# Reading a nanobody interface on a RelE/ParE toxin

The target is a RelE/ParE family toxin from Alphaproteobacteria, the toxin half of a type II toxin-antitoxin system. The binder is a nanobody, numbered sequentially along its chain. Every structure and outcome here is computed by a structure prediction model, and none has been checked by experiment.

Target sequence: MQVIFTPRALQHIENLHAYLTDQASELTADRYVGRIVAYCQRLDVFPLRGTRRDDIIPGLRIIGFEHRVNIAFIATAETVLIEGVFYGGQDYEASFREPE

Starting design: QVQLQESGGGLVQAGGSLRLSCAASGRTYLINYIGWFRKAPGKEREFVAAINWNNGNTYYADSVKGRFAFSRDNAKNTVYLQMNSLKPEDTAVYYCVALSVSNRSSPYSDNYDYWGQGTQVTVSS

The nanobody sits across two target helices and the strand formed by Gln2 to Phe5. In its first loop (CDR1), Arg27 forms a salt bridge with the target's Glu14, while Tyr29 lies among Ile13, His17, Val33 and Val37 and hydrogen-bonds to Glu14. In CDR2, Asn54 rests on Gln41. In CDR3, Val101 lies against Phe5 and pairs with it backbone to backbone, and Arg104 covers Ile4.

Each round changes the parent, the best-ranked design up to that point. A design that ranks better becomes the next parent.

## First and third loops, helix and strand

What happens if Leu30 to Ala, Val101 to Trp and Ser105 to Ala are made together? In the parent, Leu30 grazes the target's Leu10 and Glu14, Val101 holds Phe5, and Ser105 brushes Gln2.

The trio ranks far worse, and the model finds no dependable placement for the binder. One plausible reason is size: Trp is much bulkier than the Val it replaces against Phe5. The parent stays.

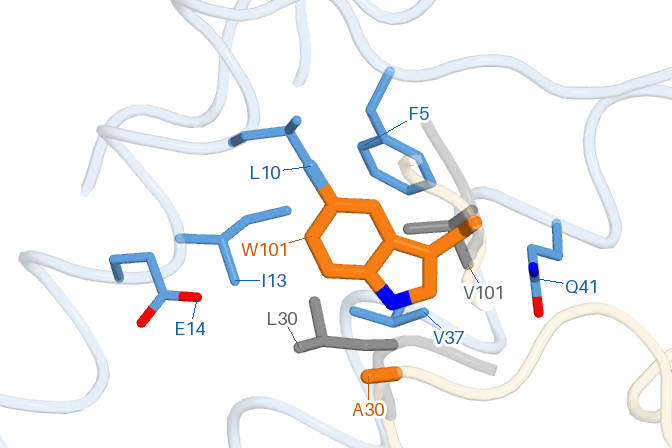
Leu30 to Ala and Val101 to Trp near the target's Phe5, Leu10, Ile13, Glu14, Val37 and Gln41, with the old side chains gray, the new ones orange and the target's residues blue. Throughout, dashed lines are the polar contacts of just the one model drawn; a bond that most other predictions lack is treated as absent in the text.

Would greasier side chains suit the same loops? This round takes Asn32 to Ile, Val101 to Leu, Ser102 to Leu and Ser105 to Thr. Asn32 skims Gln2, Val3 and Gln41; Ser102 lightly meets Ile4, Phe5 and Leu10; Val101 and Ser105 touch what they did before.

The calculation strongly disfavors the set, again without a trustworthy docked position. Added bulk at several contact points may be too much for the space, though the round cannot say which change matters most. The parent is unchanged.

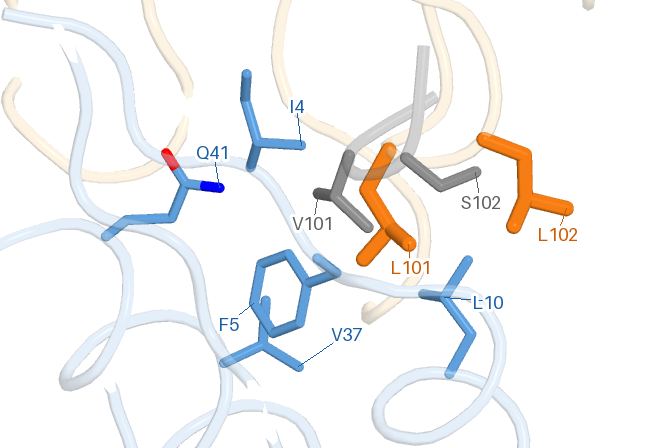
Val101 to Leu and Ser102 to Leu beside the target's Ile4, Phe5, Leu10, Val37 and Gln41.

How much rests on Tyr29? Here Tyr29 to Leu comes with Asn54 to Tyr, Asn103 to Val and Ser105 to Asp. Tyr29 has its helix contacts and its hydrogen bond to Glu14, Asn54 lies on Gln41, Asn103 skims Gln2 and Ile4, and Ser105 brushes Gln2.

Predicted affinity is far lower, and the docking becomes uncertain. Leu has neither the ring nor the hydroxyl of Tyr, so it cannot replace that hydrogen bond, which may be part of the cost. The parent is kept.

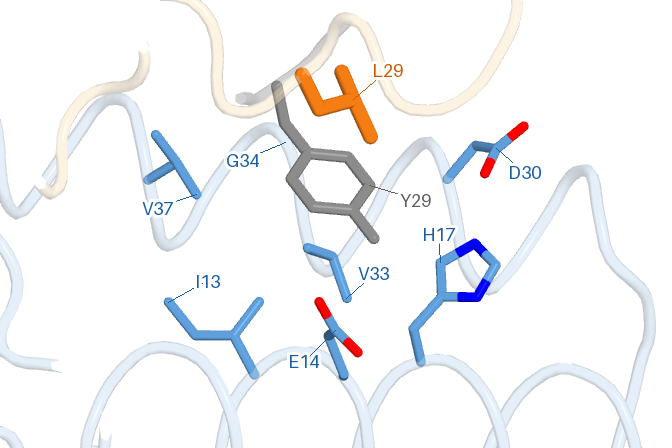
Tyr29 to Leu near the target's Ile13, Glu14, His17, Asp30, Val33, Gly34 and Val37.

## Position 102 and its neighbors

What does a single change, Ser102 to Gly, do? Ser102 only grazes Ile4, Phe5 and Leu10.

It ranks better, and Gly102 joins the parent. Gly102 makes the same light contacts as Ser did, while Tyr29 shifts from Ile13 toward Gly34. These contacts do not explain the gain.

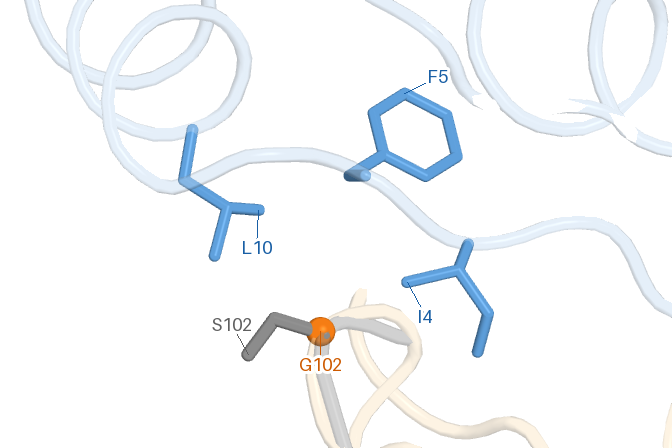
Ser102 to Gly beside the target's Ile4, Phe5 and Leu10.

Can CDR1 fill more space over the helix? Leu30 to Trp is joined by Asn54 to Val and Arg104 to Leu. Leu30 grazes Leu10 and Glu14, Asn54 lies on Gln41, and Arg104 covers Ile4.

This combination ranks far worse, with no reliable pose from which to read new contacts. The reason stays open, and none of the three changes can be blamed alone. The parent keeps Leu30, Asn54 and Arg104.

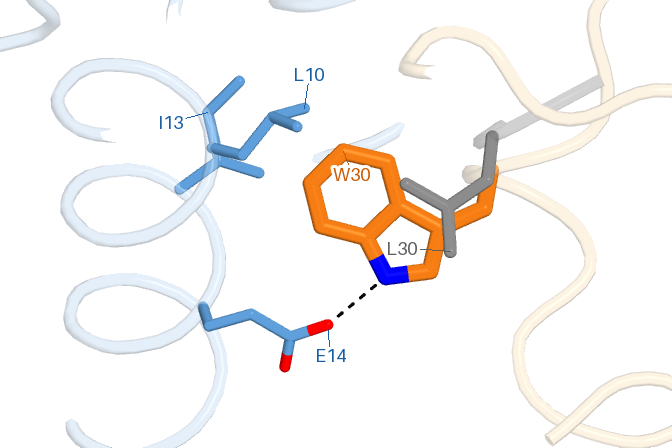
Leu30 to Trp near the target's Leu10, Ile13 and Glu14.

What if Leu30 to Trp and Asn54 to Val return, now with Asn32 to Leu and Gly102 to Asn, while Arg104 stays? Before the change, Asn32 skims Gln2, Val3 and Gln41, Gly102 lightly meets Ile4, Phe5 and Leu10, and positions 30 and 54 touch what they did in the previous round.

The calculation favors this set, and all four changes enter the parent. Trp30 now lies against Leu10, Ile13, Glu14 and Val37 and hydrogen-bonds to Glu14. Asn102 settles on Ile4 and Phe5, its side chain hydrogen-bonding to the backbone of Phe5. Val54 stays on Gln41, which Leu32 only grazes. Arg104 gains contact and a hydrogen bond with Gln2, although Val101 loses its backbone pairing with Phe5. Trp's large aromatic surface probably helps, but the credit belongs to the group.

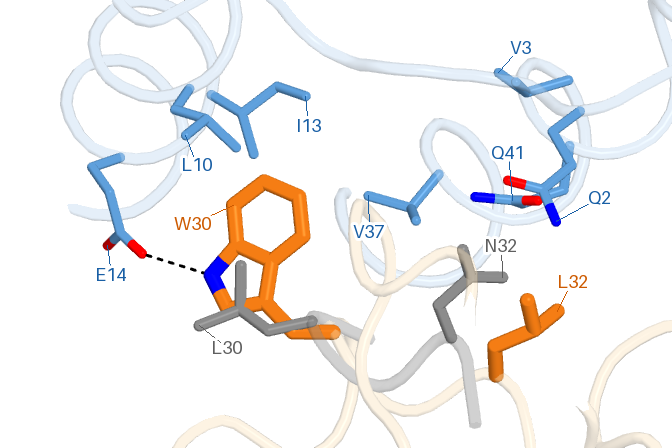
Leu30 to Trp and Asn32 to Leu near the target's Gln2, Val3, Leu10, Ile13, Glu14, Val37 and Gln41.

## The CDR1 side

Is Leu32 worth keeping? Leu32 to Asn, made alone, restores the starting residue at a position that merely grazes Gln41.

The change ranks worse, even though Asn32 forms a hydrogen bond to Gln41. A likely reading is that this bond does not repay the loss of a nonpolar side chain. Leu32 stays in the parent.

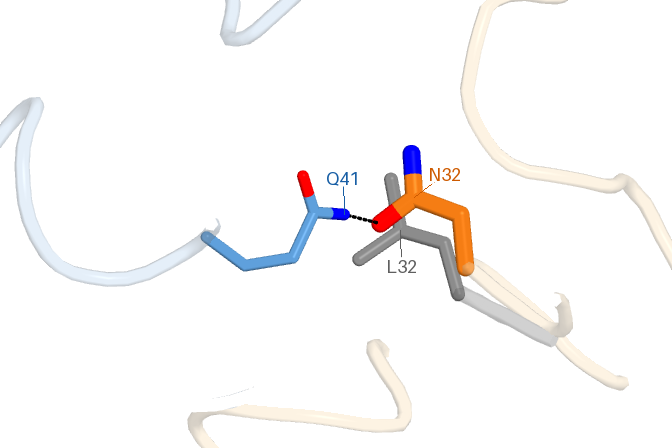
Leu32 to Asn beside the target's Gln41.

Can the charges around Glu14 be rearranged? Arg27 to Asn, Tyr29 to Arg, Leu32 to Ser and Arg104 to Lys are made together. Arg27 has its salt bridge with Glu14, Tyr29 hydrogen-bonds to Glu14 and lies against His17 and Val33, Leu32 grazes Gln41, and Arg104 holds Gln2 and Ile4.

Predicted affinity falls far below the parent's, and the binding position is no longer defined. Arg29 could offer a positive charge, but it lacks the aromatic ring that Tyr lays against His17 and Val33, a possible part of the loss. The parent stands.

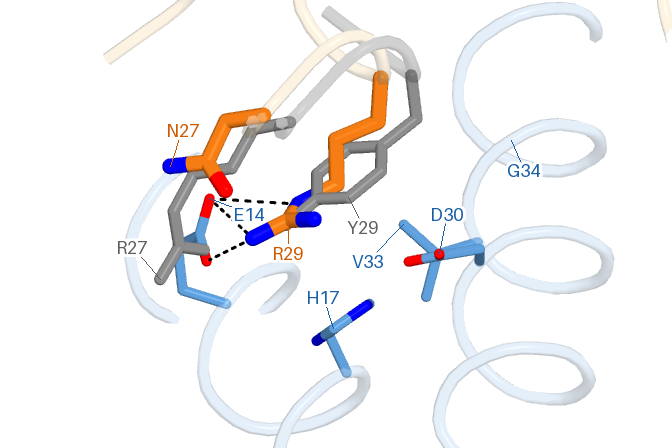
Arg27 to Asn and Tyr29 to Arg near the target's Glu14, His17, Asp30, Val33 and Gly34.

What if the charge near Glu14 turns negative? The changes are Arg27 to Ser, Tyr29 to Asp, Asn102 to Asp and Arg104 to Leu. The first two residues hold Glu14 as before, Asn102 lies on Ile4 and Phe5, and Arg104 holds Gln2 and Ile4.

The set ranks far worse, and the binder moves to another part of the toxin. Ser27 and Asp29 make no lasting contact. Asp102 now touches the target's Tyr32, Arg68 and Val69, with hydrogen bonds to Tyr32 and to the backbone of Arg68 and Val69; its own backbone pairs with that of Gly88. Leu104 lies on Tyr19 and Tyr87. Removing a positive charge and adding a negative one near Glu14 probably weakens the original site. The parent is retained.

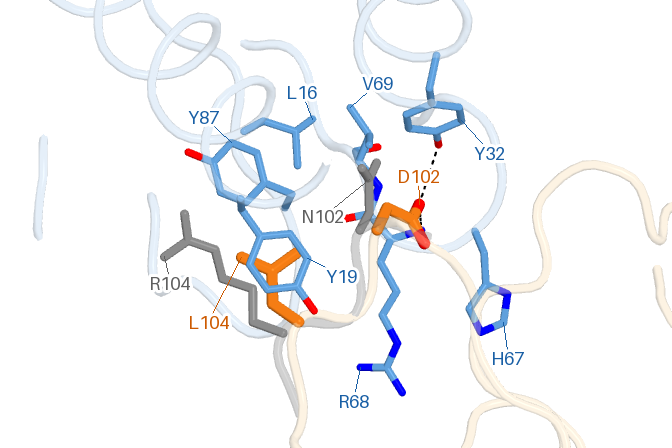
Asn102 to Asp and Arg104 to Leu, with the old binder laid onto the new pose, near the target's Leu16, Tyr19, Tyr32, His67, Arg68, Val69 and Tyr87.

## Position 104 and the strand

Does the strand need Arg104? Arg104 to Leu is tried with Trp53 to Met and Leu99 to Lys. Arg104 hydrogen-bonds to Gln2 and lies on Gln2 and Ile4; Trp53 and Leu99 have no lasting contact with the target.

The trio ranks better and becomes part of the parent. Leu104 gives up the hydrogen bond but still covers Gln2 and Ile4, a sensible match for a nonpolar side chain beside Ile4. Met53 and Lys99 remain away from the target, and Val54 gains contact with Ala38. The three contributions cannot be separated.

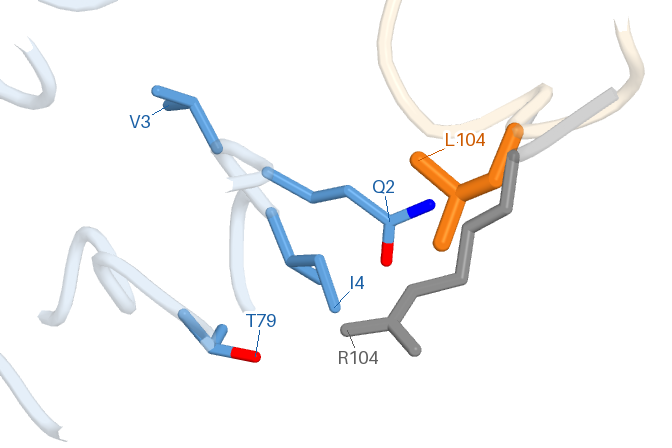
Arg104 to Leu near the target's Gln2, Val3, Ile4 and Thr79.

Which matters more at Tyr29, the ring or the hydroxyl? Tyr29 to Phe keeps the ring, but arrives with Val54 to Asp, Asn102 to Leu and Leu104 to Ile. Tyr29 hydrogen-bonds to Glu14 and lies against it, His17 and Val33; Val54 touches Ala38, Gln41 and Arg42; Asn102 holds Ile4 and Phe5; Leu104 covers Gln2 and Ile4.

The calculation disfavors the set by a wide margin and gives no firm docking. Phe cannot make Tyr's hydrogen bond to Glu14, a probable contributor, but the mixture leaves the question unsettled. The parent does not change.

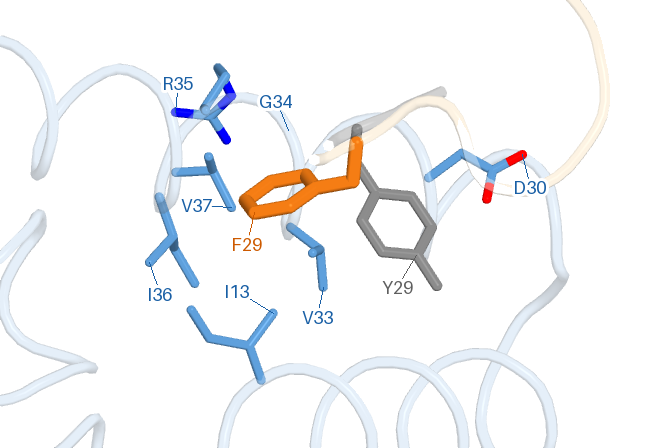
Tyr29 to Phe, laid onto the earlier design's pose, near the target's Ile13, Asp30, Val33, Gly34, Arg35, Ile36 and Val37.

How do larger or more polar groups fare at the edges? Leu32 to Tyr, Val54 to Tyr and Leu104 to Gln are combined. Leu32 lies on Gln41, Val54 on Ala38, Gln41 and Arg42, and Leu104 on Gln2 and Ile4.

Predicted affinity is much lower, although the binder stays at the site. Tyr32 only grazes Gln41, and Tyr54 loses Arg42. Gln104 hydrogen-bonds to the backbone of Val3 but leaves Ile4. Nearby, Arg27 reaches His17, and Tyr29 trades its packing on Glu14 for Gly34. Losing nonpolar cover over Ile4 may count against the set. The parent remains.

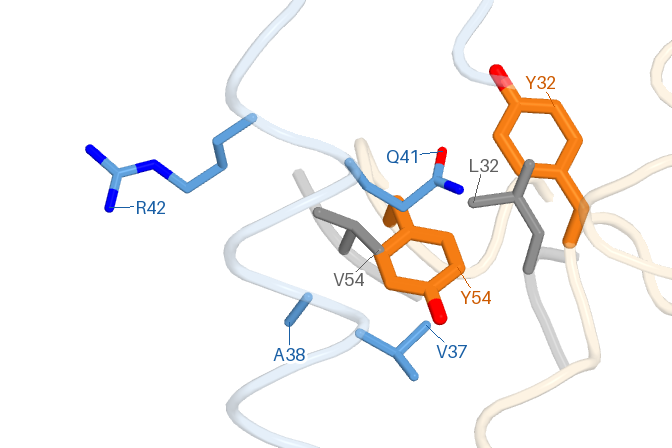
Leu32 to Tyr and Val54 to Tyr near the target's Val37, Ala38, Gln41 and Arg42.

## Trp30, Val101 and Asn102 together

Can a smaller nonpolar residue replace Trp30? Trp30 to Ile is made with Val101 to Gln, Asn102 to Arg and Leu104 to Phe. Trp30 spans Phe5, Leu10, Ile13, Glu14 and Val37 and hydrogen-bonds to Glu14. Val101 lies on Phe5 and Gln41, Asn102 on Ile4 and Phe5, and Leu104 on Gln2 and Ile4.

The group ranks far worse, with no convincing arrangement at the interface. Ile lacks Trp's broad ring and its ability to hydrogen-bond to Glu14, which may explain part of the drop. The parent holds.

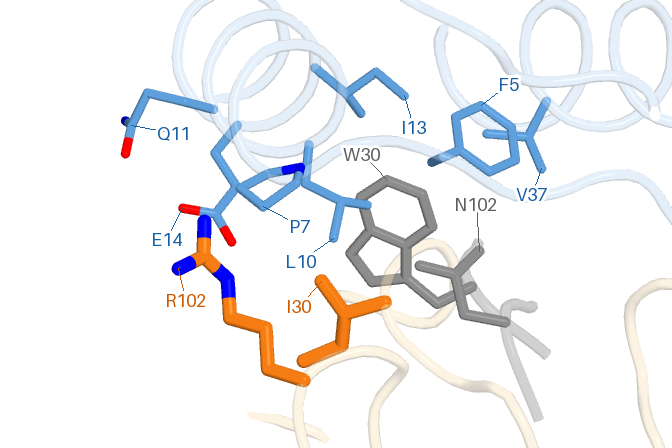
Trp30 to Ile and Asn102 to Arg near the target's Phe5, Pro7, Leu10, Gln11, Ile13, Glu14 and Val37.

What about a smaller aromatic ring at position 30? Trp30 to His joins Arg27 to Lys, Val101 to Thr and Leu104 to Tyr. Arg27 has its salt bridge with Glu14, and the other three touch what they did in the previous round.

This version is also strongly disfavored, and its placement is too uncertain to interpret. His offers less aromatic surface than Trp, one possible cause among four changes. The parent is left as it was.

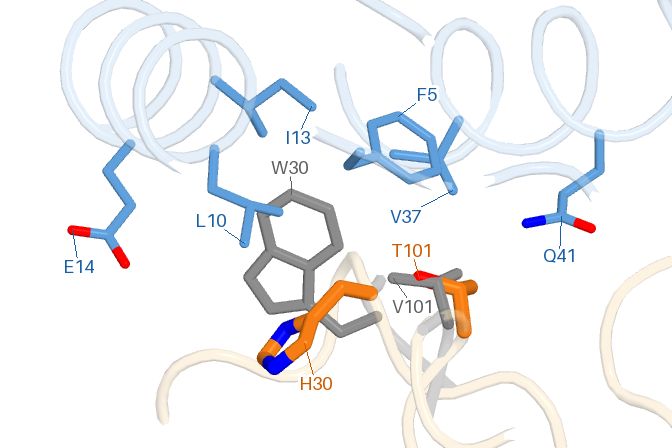
Trp30 to His and Val101 to Thr near the target's Phe5, Leu10, Ile13, Glu14, Val37 and Gln41.

Could position 101 gain from a polar side chain? Val101 to Asn is made alone, where Val lies on Phe5 and Gln41.

It ranks far worse. Asn101 keeps both contacts and even adds a hydrogen bond to Gln41, so the contact count misleads. A polar side chain against aromatic Phe5 is probably a poor exchange for Val. Val101 stays.

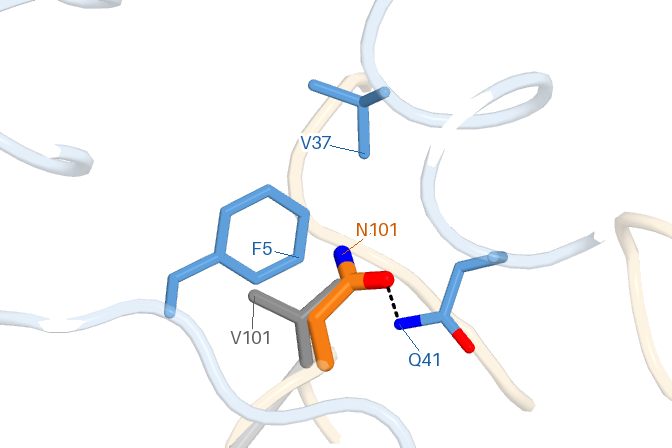
Val101 to Asn near the target's Phe5, Val37 and Gln41.

What if four positions return to smaller or earlier residues? Trp30 to Leu, Val54 to Asn, Asn102 to Ser and Leu104 to Arg are made together. The parent's Trp30 covers the helix, Val54 touches Ala38, Gln41 and Arg42, Asn102 holds Ile4 and Phe5, and Leu104 covers Gln2 and Ile4.

The result ranks far worse. Leu30 merely grazes Leu10, Asn54 keeps only Gln41, with a hydrogen bond to its backbone, Ser102 moves to Leu10, and Arg104 keeps only Ile4. Val101 regains its backbone pairing with Phe5, but Tyr29 loses Glu14 and Leu32 loses Gln41. The smaller Leu30 probably leaves the helix less covered. The parent is unaltered.

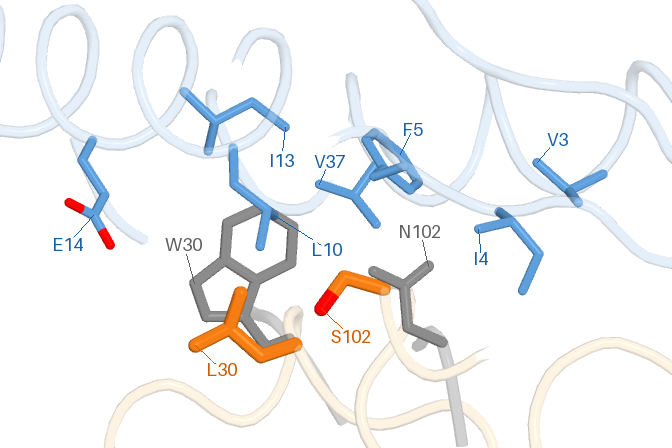
Trp30 to Leu and Asn102 to Ser near the target's Val3, Ile4, Phe5, Leu10, Ile13, Glu14 and Val37.

Does Asn102 matter by itself? Asn102 to Leu tests this alone, replacing a residue that lies on Ile4 and Phe5 and hydrogen-bonds to the backbone of Phe5.

Predicted affinity is far lower. Leu102 turns to Leu10, and Tyr29 loses its packing on Glu14. Leu's side chain cannot hydrogen-bond, so the link to the strand is lost, a likely reason for the drop. Asn102 remains.

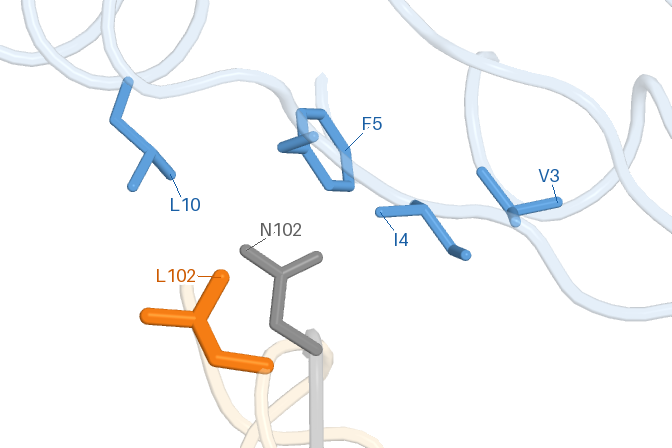
Asn102 to Leu near the target's Val3, Ile4, Phe5 and Leu10.

Is there room for slightly more bulk at position 101? Val101 to Ile is a lone change on Phe5 and Gln41.

It ranks worse, though not drastically so. Ile101 keeps both contacts, but Tyr29 loses its packing on Glu14 and Trp30 loses Phe5. The extra carbon may crowd its neighbors. Val101 stays in the parent.

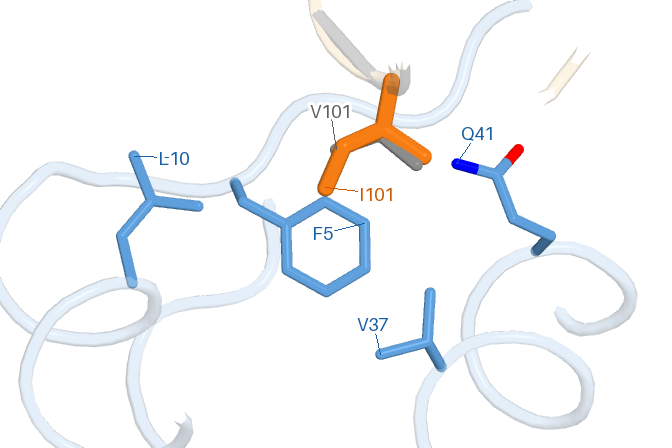
Val101 to Ile near the target's Phe5, Leu10, Val37 and Gln41.

## The whole interface

The best design overall is the parent that stands after this round. It differs from the start by Trp30, Leu32, Met53, Val54, Lys99, Asn102 and Leu104, and it ranks far better, with a confidently predicted interface.

Final design: QVQLQESGGGLVQAGGSLRLSCAASGRTYWILYIGWFRKAPGKEREFVAAINMVNGNTYYADSVKGRFAFSRDNAKNTVYLQMNSLKPEDTAVYYCVAKSVNNLSSPYSDNYDYWGQGTQVTVSS

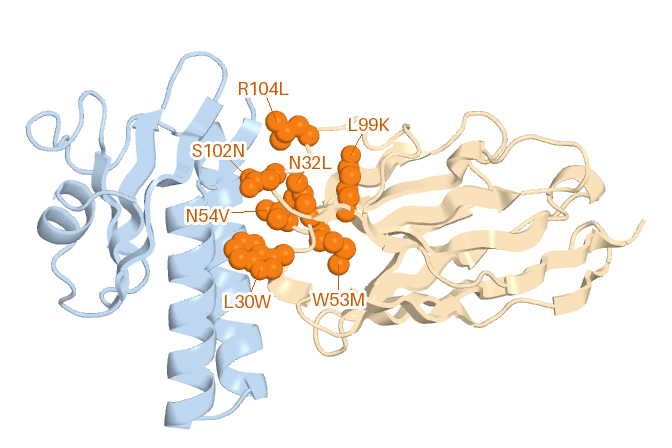
The whole final complex, with the target pale blue, the binder pale orange and the side chains that differ from the start shown as orange spheres.

## What this target wants from a binder

The predictions favor a CDR1 that answers Glu14 and covers the helices around it. Arg27 supplies positive charge, Tyr29 a ring and a hydrogen bond, and Trp30 a broad aromatic surface over Leu10, Ile13 and Val37. Every replacement of Arg27 or Tyr29 ranks far worse, but always alongside other changes, so their separate worth is inferred. Trp30 appears in both a losing and a winning combination, so it seems to depend on its partners.

Around Gln41, modest nonpolar side chains are favored. Leu32 is preferred to Asn in a direct test. Val54 is less certain, because it was never tested alone.

On the strand, position 101 wants Val: Asn is much worse and even Ile is worse, each tested alone. Position 102 wants a side chain that can hydrogen-bond to the backbone of Phe5, and Asn clearly outranks Leu there. At position 104, Leu suits Ile4 in the final setting, though it also appears in losing sets.

The advice is to avoid negative charge near Glu14, extra bulk at position 101, and polar swaps made only to gain a hydrogen bond. Asn32 and Asn101 each gain one with Gln41, and both rank below the nonpolar residue they replace.